# Fitting an antibody to a KTSC domain

How does an antibody grip a surface where acidic side chains sit among aromatic and aliphatic ones? Carboxylates are costly to pull out of water unless they find new partners, while oily patches call for a close fit. That is the problem posed by this site on a KTSC domain-containing protein from Alphaproteobacteria.

The target sequence is: MEARIDTKEKWRNTMDRYPVTSSNLAEVGYDPELETLEVQFKSGGVYQYFNVTAVMYERLMSADSLGRYFNKEIKGHYPEAKL

The starting antibody Fv is: VH: QVQLQESGPGLVKPSETLSLTCTVSGGSINSPKHAWGWIRQPPGKGLEWIGSIFTSGSTNYNPSLKSRVTISVDTSKNQFSLKMNSMTAADTAVYYCARAFSYPGGYRRGRYISNIDYWGQGTLVTVSS VL: QSALTQPPSVSGAPGQRVAISCTGSSASIGRKSSVHWYQQLPRTAPKLLIYGGSARPSGVPDRFSGSQSGTSASLVITGLQPEDEADYFCQSYDSSSNSVVFGTGTKVTVL

Predicted structure:
Amino acid sequence: MEARIDTKEKWRNTMDRYPVTSSNLAEVGYDPELETLEVQFKSGGVYQYFNVTAVMYERLMSADSLGRYFNKEIKGHYPEAKL
Amino acid sequence: QVQLQESGPGLVKPSETLSLTCTVSGGSINSPKHAWGWIRQPPGKGLEWIGSIFTSGSTNYNPSLKSRVTISVDTSKNQFSLKMNSMTAADTAVYYCARAFSYPGGYRRGRYISNIDYWGQGTLVTVSS
Amino acid sequence: QSALTQPPSVSGAPGQRVAISCTGSSASIGRKSSVHWYQQLPRTAPKLLIYGGSARPSGVPDRFSGSQSGTSASLVITGLQPEDEADYFCQSYDSSSNSVVFGTGTKVTVL
């Protein structure tokens, strides 16, 4: 039995994530060693954001609104890749 | 609003096992973004992290204590526990239970621990014959 | 061995400024981990004072501030008051040992 290569590679390239409470964000993952934030949006897309320090991640997760903070401080401010 | 309360014996004999329970109120222990930990402080000395347990059931232990420590969770009672074997006089300390934020773990499958936002009041455990 | 290094004590008169350093390694302080600070008043549990390098929880006065750069962090208390006399601990996560690590602790004395 053979899984599709694209699907298998895509699943292997995603990190563990926590569900979050937000109008726009569904789940968030963070790897401090790689300085990489991963976001699954409620719209379905999964994106990685690079060079995100542990300090920045903790400010996101402590914000009153994760979605608003993410859009203001992270989206468009860090190198990103869609997975 | 979240409160943590340690319970267990205050006196333990040398070579015996310490058993402590932390009861969580005002919030659920089944919380993926948190870790539940034990920290101790010998009288007049600094803080020492013992270990933590995550919602997944995964644990991280202080390497110097790992061989004699077990942390477990009982979600039905909203409690988590510490067992520490082979107690000696050097283990006399105030024992705190605590809630910390955890990172999601990324690719590593491990769990990273961030700040500790709630502490129990602490319980003195004396190891004496 | 993996503990974060703090001065054992600092002192100041009321109204003065004191600073407490917290020094680690690239595995324990830096881009990959943030530093948190706890105040421990006599005979009480520690209380979170600063998190994420510089953020203050609700109820912590703005005379407490934190910063983090390189492999070091600093807690600054301005307008020192008698109730600030306490032990202060920094804390981070050491990725090389997968461990929560605390600083050695600093006693602040108000003169």

Every structure and binding effect here is a prediction, and nothing has been measured. Numbering runs sequentially along each chain, without a standard antibody scheme. Antibody residues are marked heavy or light, and all others belong to the target. Each variant carries swaps chosen by a script and is compared with the incumbent, the best design so far.

## Heavy R111G

Heavy R111, in CDR-H3, only grazes target Y18. What happens when glycine replaces it?

Predicted binding is essentially unchanged, and the starting design stays. The glycine makes no lasting contact, while light S95 gains a hydrogen bond to target E33. The arginine seems to contribute little.

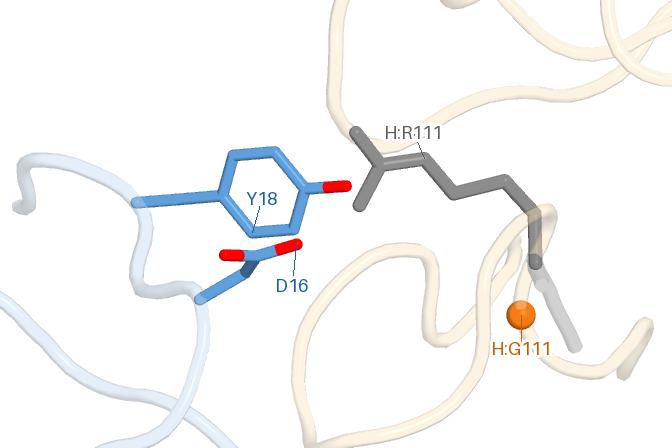
Heavy R111G near target D16 and Y18, with the old side chain gray, the new one orange and target residues blue. In every panel, a dashed line is a polar contact in that particular model; the text counts only contacts that most of the models share.

## Heavy P32Y and G106H, light K32F and S34Y

Heavy P32 hydrogen-bonds through its backbone to target Y18, and heavy G106 pairs with the backbone of D16 and Y30. Light K32 rests against target P32 and E33, and light S34 touches V55 and bonds to E58. How do aromatic rings fare in these places?

Predicted affinity is far lower, and the swaps are dropped. No reliable pose emerges. The rings may crowd close contacts, though no single swap can be blamed.

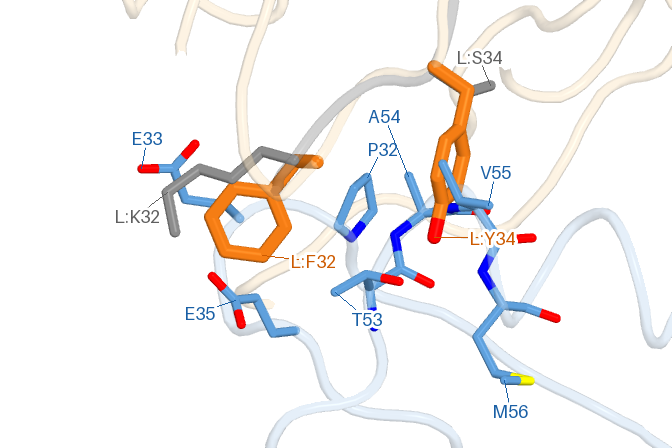
Light S34Y and K32F laid onto the earlier pose, near target P32, E33, A54 and V55.

## Heavy Y103R and Y107H, light S54D

Heavy Y103 lies against target Y30, P32, Y57 and E58, with hydrogen bonds to Y18 and E58. Heavy Y107 covers N13 through M15 and L34, bonding to N13, D31 and Q48, while light S54 bonds to R59. What do more polar side chains do here?

They reduce predicted binding, so the incumbent stays. The model cannot place this variant with confidence. Lost tyrosine packing is a plausible cost.

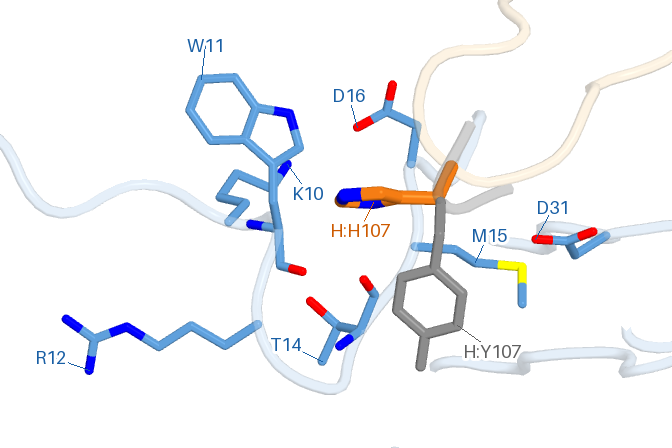
Heavy Y107H among target T14, M15, D16 and D31.

## Heavy K33R

Heavy K33, in CDR-H1, leans on target Y18. Does it matter if arginine carries the charge instead?

Predicted binding is improved, and this variant becomes the incumbent. Heavy R33 keeps the Y18 packing and adds a hydrogen bond to the backbone of P19, probably helped by the reach of its guanidinium group. Elsewhere, heavy Y112 gains contact with E33, while light S34 and S54 lose their bonds to target E58 and R59.

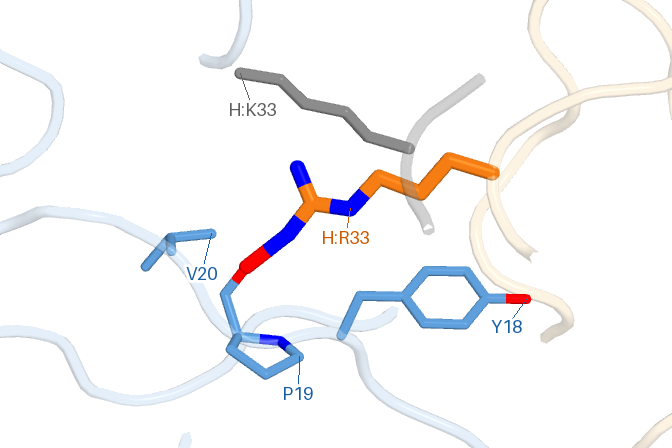
Heavy K33R beside target Y18, P19 and V20.

## Heavy P32G, Y103R and Y112M, light S54T

Heavy P32 contacts target Y18, and heavy Y103 spans target Y30, P32, Y57 and E58. Heavy Y112 meets target P32 and E33, while light S54 skims R59. What follows when all four change?

Predicted affinity is lower, and the variant is set aside. The pose shifts: heavy R103 forms a salt bridge with E58 but leaves target Y30 and P32. Heavy M112 has no stable partner, and heavy G32 and light T54 hardly reach the target. Heavy P104, G106 and Y107 lose contacts too, so the new charge pair apparently cannot repay the wider disruption.

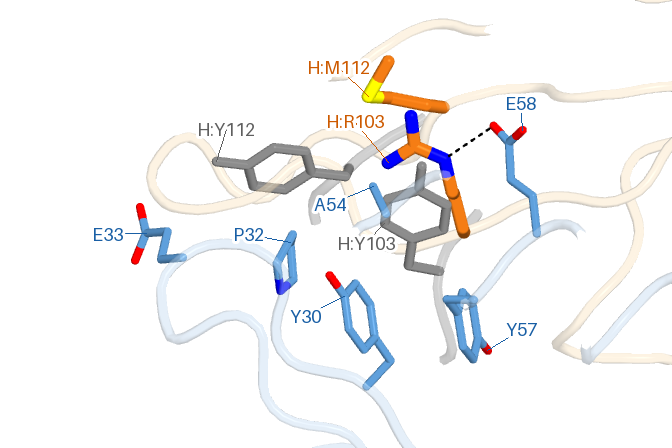
Heavy Y103R and Y112M with target Y30, P32, E33, Y57 and E58.

## Heavy P32E, Y103K and R108N, light S34N

Heavy P32 sits on target Y18, heavy Y103 covers the patch around Y30 and Y57, and light S34 meets V55. Heavy R108 has no regular partner. How does the site respond to this rearrangement of charge?

Predicted binding is sharply reduced, leaving the incumbent in place. There is no dependable pose to explain why, although lysine at heavy 103 may, like arginine, suit the partly oily patch poorly.

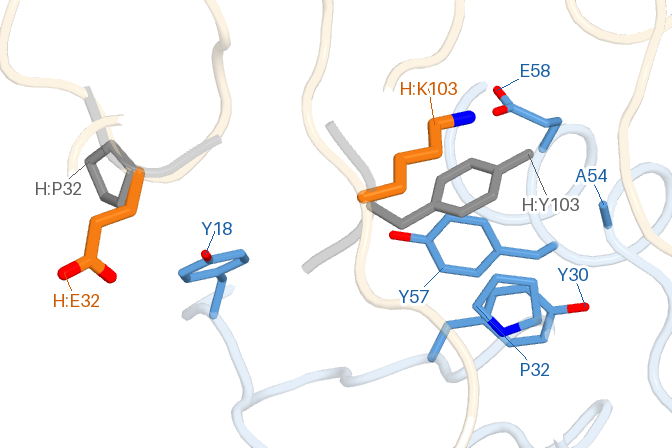
Heavy Y103K and P32E laid onto the earlier pose, with target Y18, Y30, Y57 and E58.

## Heavy P104S, Y107A and S114Y, light K32S

Heavy P104 touches target Y18, G29 and Y57, and heavy Y107 lies on T14, M15 and L34. Heavy S114 bonds to E58, and light K32 forms a salt bridge with E33. What if three of these shrink and one grows?

The variant has much lower predicted affinity and is discarded. Its placement is uncertain, but alanine could hardly replace the tyrosine's surface, and losing proline may loosen CDR-H3.

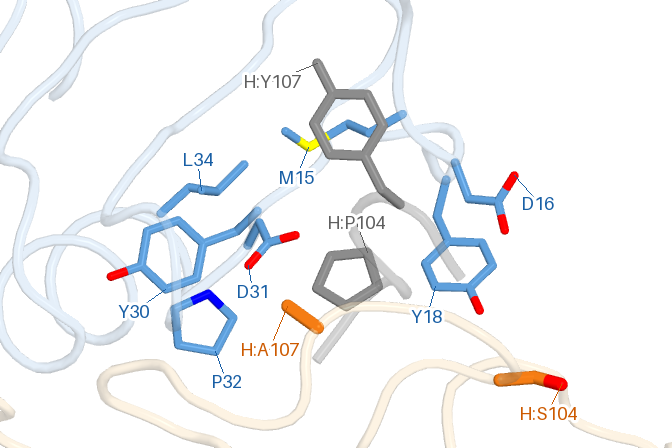
Heavy Y107A and P104S laid onto the earlier pose, near target M15, Y18, D31 and L34.

## Heavy P32L and R108N, light S34F

Heavy P32 contacts target Y18, light S34 contacts V55, and heavy R108 holds nothing steadily. What comes of making the first two larger and oilier, and the third neutral?

Predicted binding is greatly reduced, with no trustworthy pose, and the incumbent holds. Phenylalanine beside a valine sounds chemically reasonable, but light 34 may lack the room. The accompanying swaps leave that unproven.

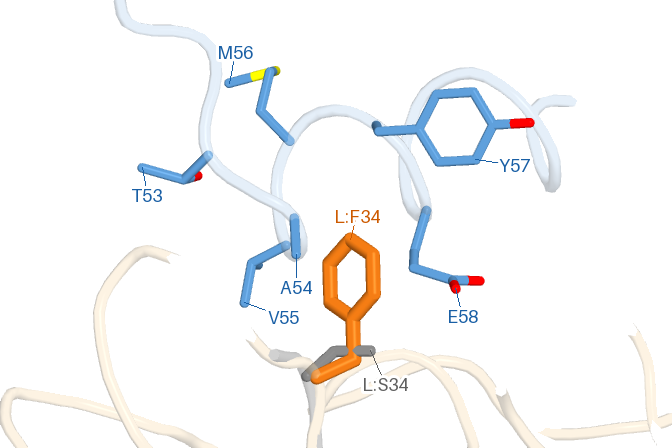
Light S34F laid onto the earlier pose, beside target A54, V55 and E58.

## Heavy R33I and S114T, light S34I and S95T

Heavy R33 engages target Y18 and P19, and heavy S114 bonds to E58. Light S34 touches V55, and light S95 brushes E33. How do side chains branched near the backbone fit?

Predicted affinity is far lower, so none is kept. The complex cannot be modelled reliably. Isoleucine cannot make arginine's bond to P19, and the branches may crowd the target helix carrying V55 and E58.

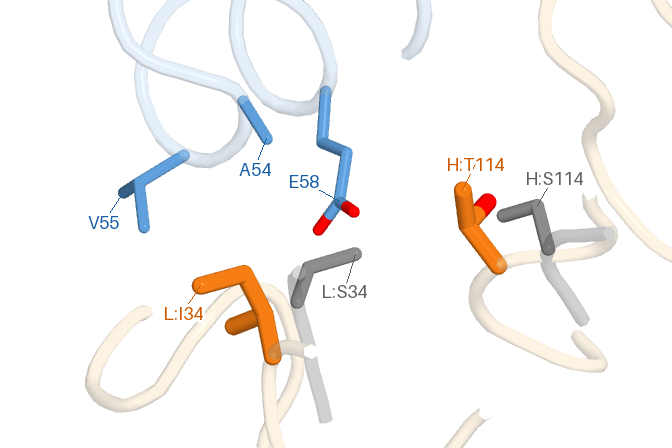
Light S34I and heavy S114T with target A54, V55 and E58.

## Heavy Y107M

Heavy Y107 nestles against target T14, M15 and L34. Its side chain bonds to Q48 and the N13 backbone, and its own backbone bonds to D31. What does methionine do in its place?

This swap alone greatly reduces predicted binding and is rejected. No convincing pose remains. Methionine is hydrophobic but flexible, with no ring or side-chain hydrogen-bond donor, which suggests that oiliness is not enough here.

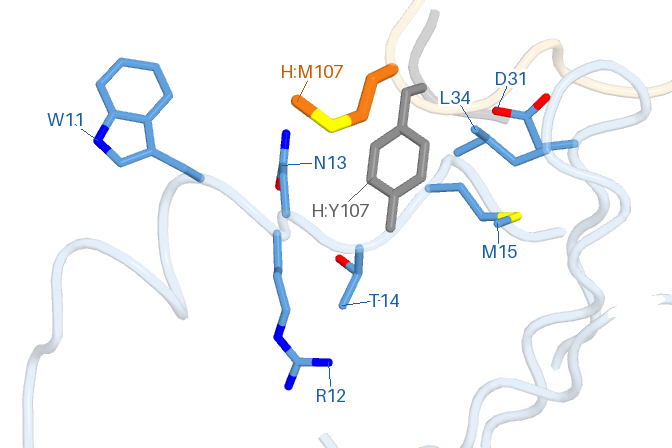
Heavy Y107M near target N13, T14, M15, D31 and L34.

## Heavy G105R and S114E, light R31N and A55S

Light R31 forms a salt bridge with target E35, touches T53 and bonds to the backbone of N51 and A54. Heavy S114 bonds to E58, while heavy G105 and light A55 just reach Y30 and S62, respectively. What is the effect of swapping them together?

Predicted binding is strongly reduced, and the incumbent remains. With the pose unresolved, likely causes include loss of the E35 salt bridge and repulsion between heavy E114 and target E58.

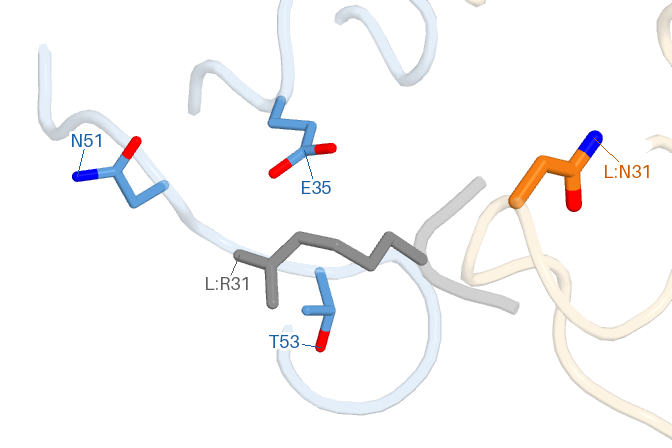
Light R31N laid onto the earlier pose, with target E35, N51 and T53.

## Heavy R33D, light K32P, G52D and S95Y

Heavy R33 holds target Y18 and P19, and light K32 pairs with E33. Light G52 grazes V55 and E58, as light S95 does E33. How does a more negative antibody fare?

Its predicted affinity is much lower, and it is dropped. The model finds no firm placement. Removing cations and adding carboxylates probably works against such an acidic surface, and proline may also distort CDR-L1.

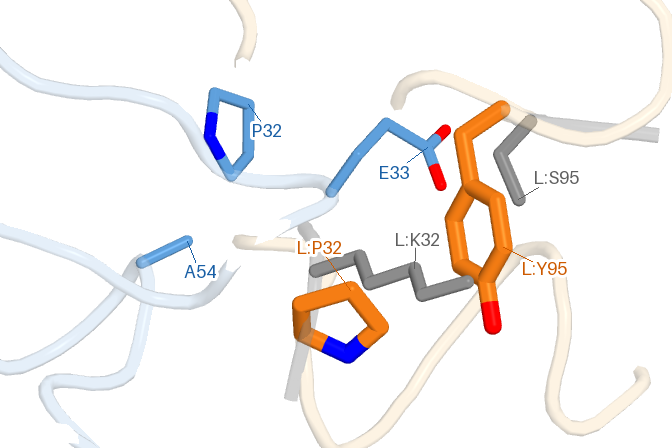
Light K32P and S95Y laid onto the earlier pose, near target P32, E33 and A54.

## Heavy T55S, F101L and S114G, light S34A

Heavy T55 and F101 have no persistent target contacts. Heavy S114 bonds to E58, and light S34 rests on V55. What happens when each gets smaller?

Predicted affinity is higher, and all four swaps join heavy K33R in the incumbent. Heavy L101 now packs against E58 and M61, light A34 keeps V55, and heavy S55 stays out of contact. Heavy G114 gives up the E58 bond, but heavy N115 gains one, and light G52 and S54 bond to target R59. Less bulk may let the antibody settle against this helix, even as heavy Y107 loses its N13 bond and heavy Y112 its E33 packing.

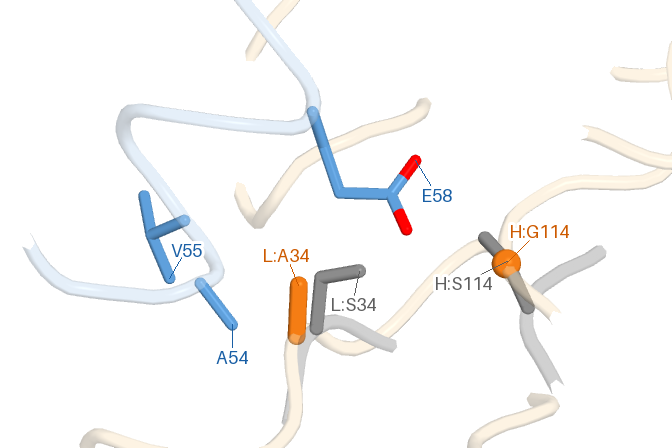
Light S34A and heavy S114G beside target A54, V55 and E58.

## Heavy S31D and G110T, light S33N

Heavy S31 and G110 make no regular contact, and light S33 only brushes target A54. Do swaps at the margins register?

Predicted binding is improved, and all three carry forward. The new residues touch no more than the old ones, although light A34 gains packing against E58. The contacts do not really explain this result.

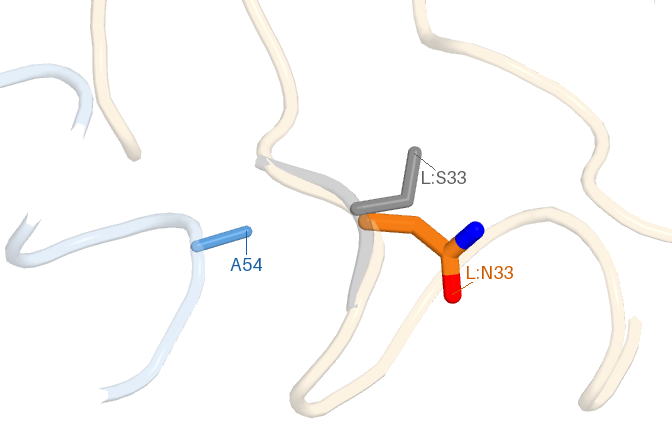
Light S33N next to target A54.

## Light S95R

Light S95, in CDR-L3, lies just within reach of target E33. What does a positive charge do there?

Predicted affinity is about the same, so the swap is not kept. Light R95 does form a salt bridge with E33, while light K32 gains contact with E35 and light Q68 loses V55. The bridge may only repay the cost of ordering and dehydrating the arginine.

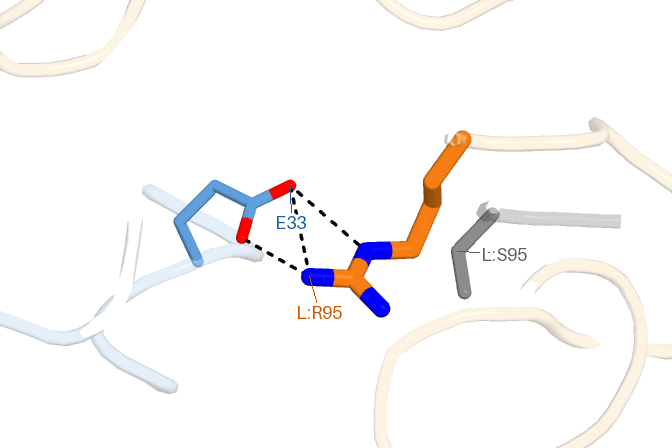
Light S95R with target E33.

## Heavy G106S

Heavy G106 passes lightly over target T14, M15, D16, Y30 and D31. What changes with a small polar side chain?

Predicted binding is effectively unchanged, and glycine stays. The serine bonds to D31 and heavy L101 gains Y57, but heavy Y107 loses its own D31 bond and its packing on N13 and M15. Gains and losses appear to cancel.

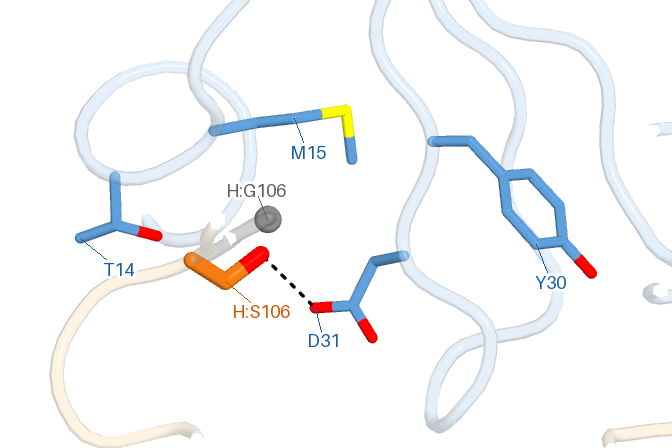
Heavy G106S among target T14, M15, Y30 and D31.

## Heavy R33H, Y103T and Y107W, light S95N

In the incumbent, heavy R33 lies on target Y18, and heavy Y103 contacts target Y18, Y30, P32, Y57 and E58. Heavy Y107 covers N13 through M15 and L34, bonding to D31 and Q48, while light S95 skims E33. How does this redistribution of rings turn out?

Predicted affinity is higher, and the variant becomes the incumbent. Heavy W107 extends its packing to D31, T36 and Q48 and bonds to the T14 backbone. Heavy H33 bonds to the backbone of Y18 and P19 and touches Y18, V20 and M61. Heavy T103 keeps target P32 and Y57 and bonds to the Y30 backbone. Light N95 has no stable contact, and heavy P104 loses some packing.

Tryptophan offers the broad ring and donor that methionine lacks, and threonine fits without the charge of arginine or lysine. Both are plausible contributors, but no swap is tested alone.

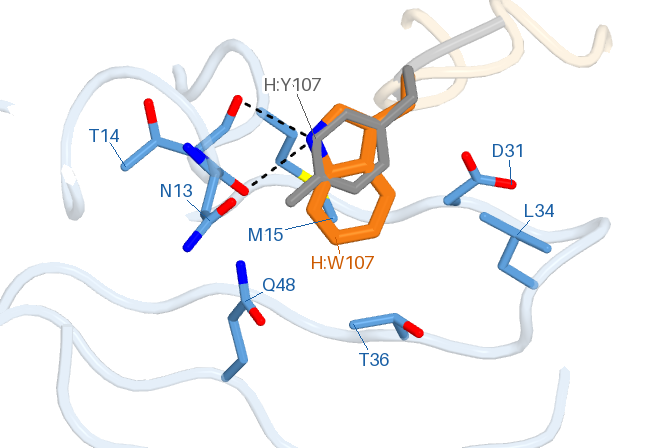
Heavy Y107W with target N13, T14, M15, D31, L34, T36 and Q48.

## The resulting design

This last variant is the best overall, with predicted binding greatly improved over the start and a confidently modelled interface. It carries heavy S31D, K33H, T55S, F101L, Y103T, Y107W, G110T and S114G, plus light S33N, S34A and S95N.

Its sequence is: VH: QVQLQESGPGLVKPSETLSLTCTVSGGSINDPHHAWGWIRQPPGKGLEWIGSIFSSGSTNYNPSLKSRVTISVDTSKNQFSLKMNSMTAADTAVYYCARALSTPGGWRRTRYIGNIDYWGQGTLVTVSS VL: QSALTQPPSVSGAPGQRVAISCTGSSASIGRKNAVHWYQQLPRTAPKLLIYGGSARPSGVPDRFSGSQSGTSASLVITGLQPEDEADYFCQSYDNSSNSVVFGTGTKVTVL

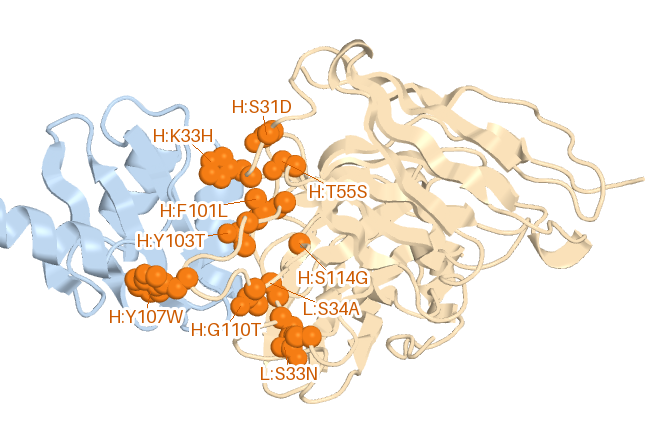
The whole final complex, with the target pale blue, the antibody pale orange and side chains that differ from the start as orange spheres.

## What this target wants

The predictions favor a large aromatic with a hydrogen-bond donor at heavy 107, lying across target T14, M15 and L34. Tyrosine or tryptophan serves, whereas methionine alone is very costly. At heavy 33 they favor arginine or histidine, which can cover Y18 and bond to the nearby backbone.

Other preferences rest on combined swaps and are less certain. The models favor neutral tyrosine or threonine at heavy 103, leucine at heavy 101 against Y57, E58 and M61, and very small residues at heavy 114 and light 34. In the best design, light R31 and K32 pair with target E35, and heavy R109 pairs with D16. Target E58 takes hydrogen bonds from heavy Y112, heavy N115 and light H36.

The predictions argue against added bulk beside V55 and E58, long cations at heavy 103, and removing the positive charges that face E33 and E35. They also give little reward to an extra salt bridge from light 95 or a hydrogen bond from heavy 106, so each new contact is best weighed against what it displaces.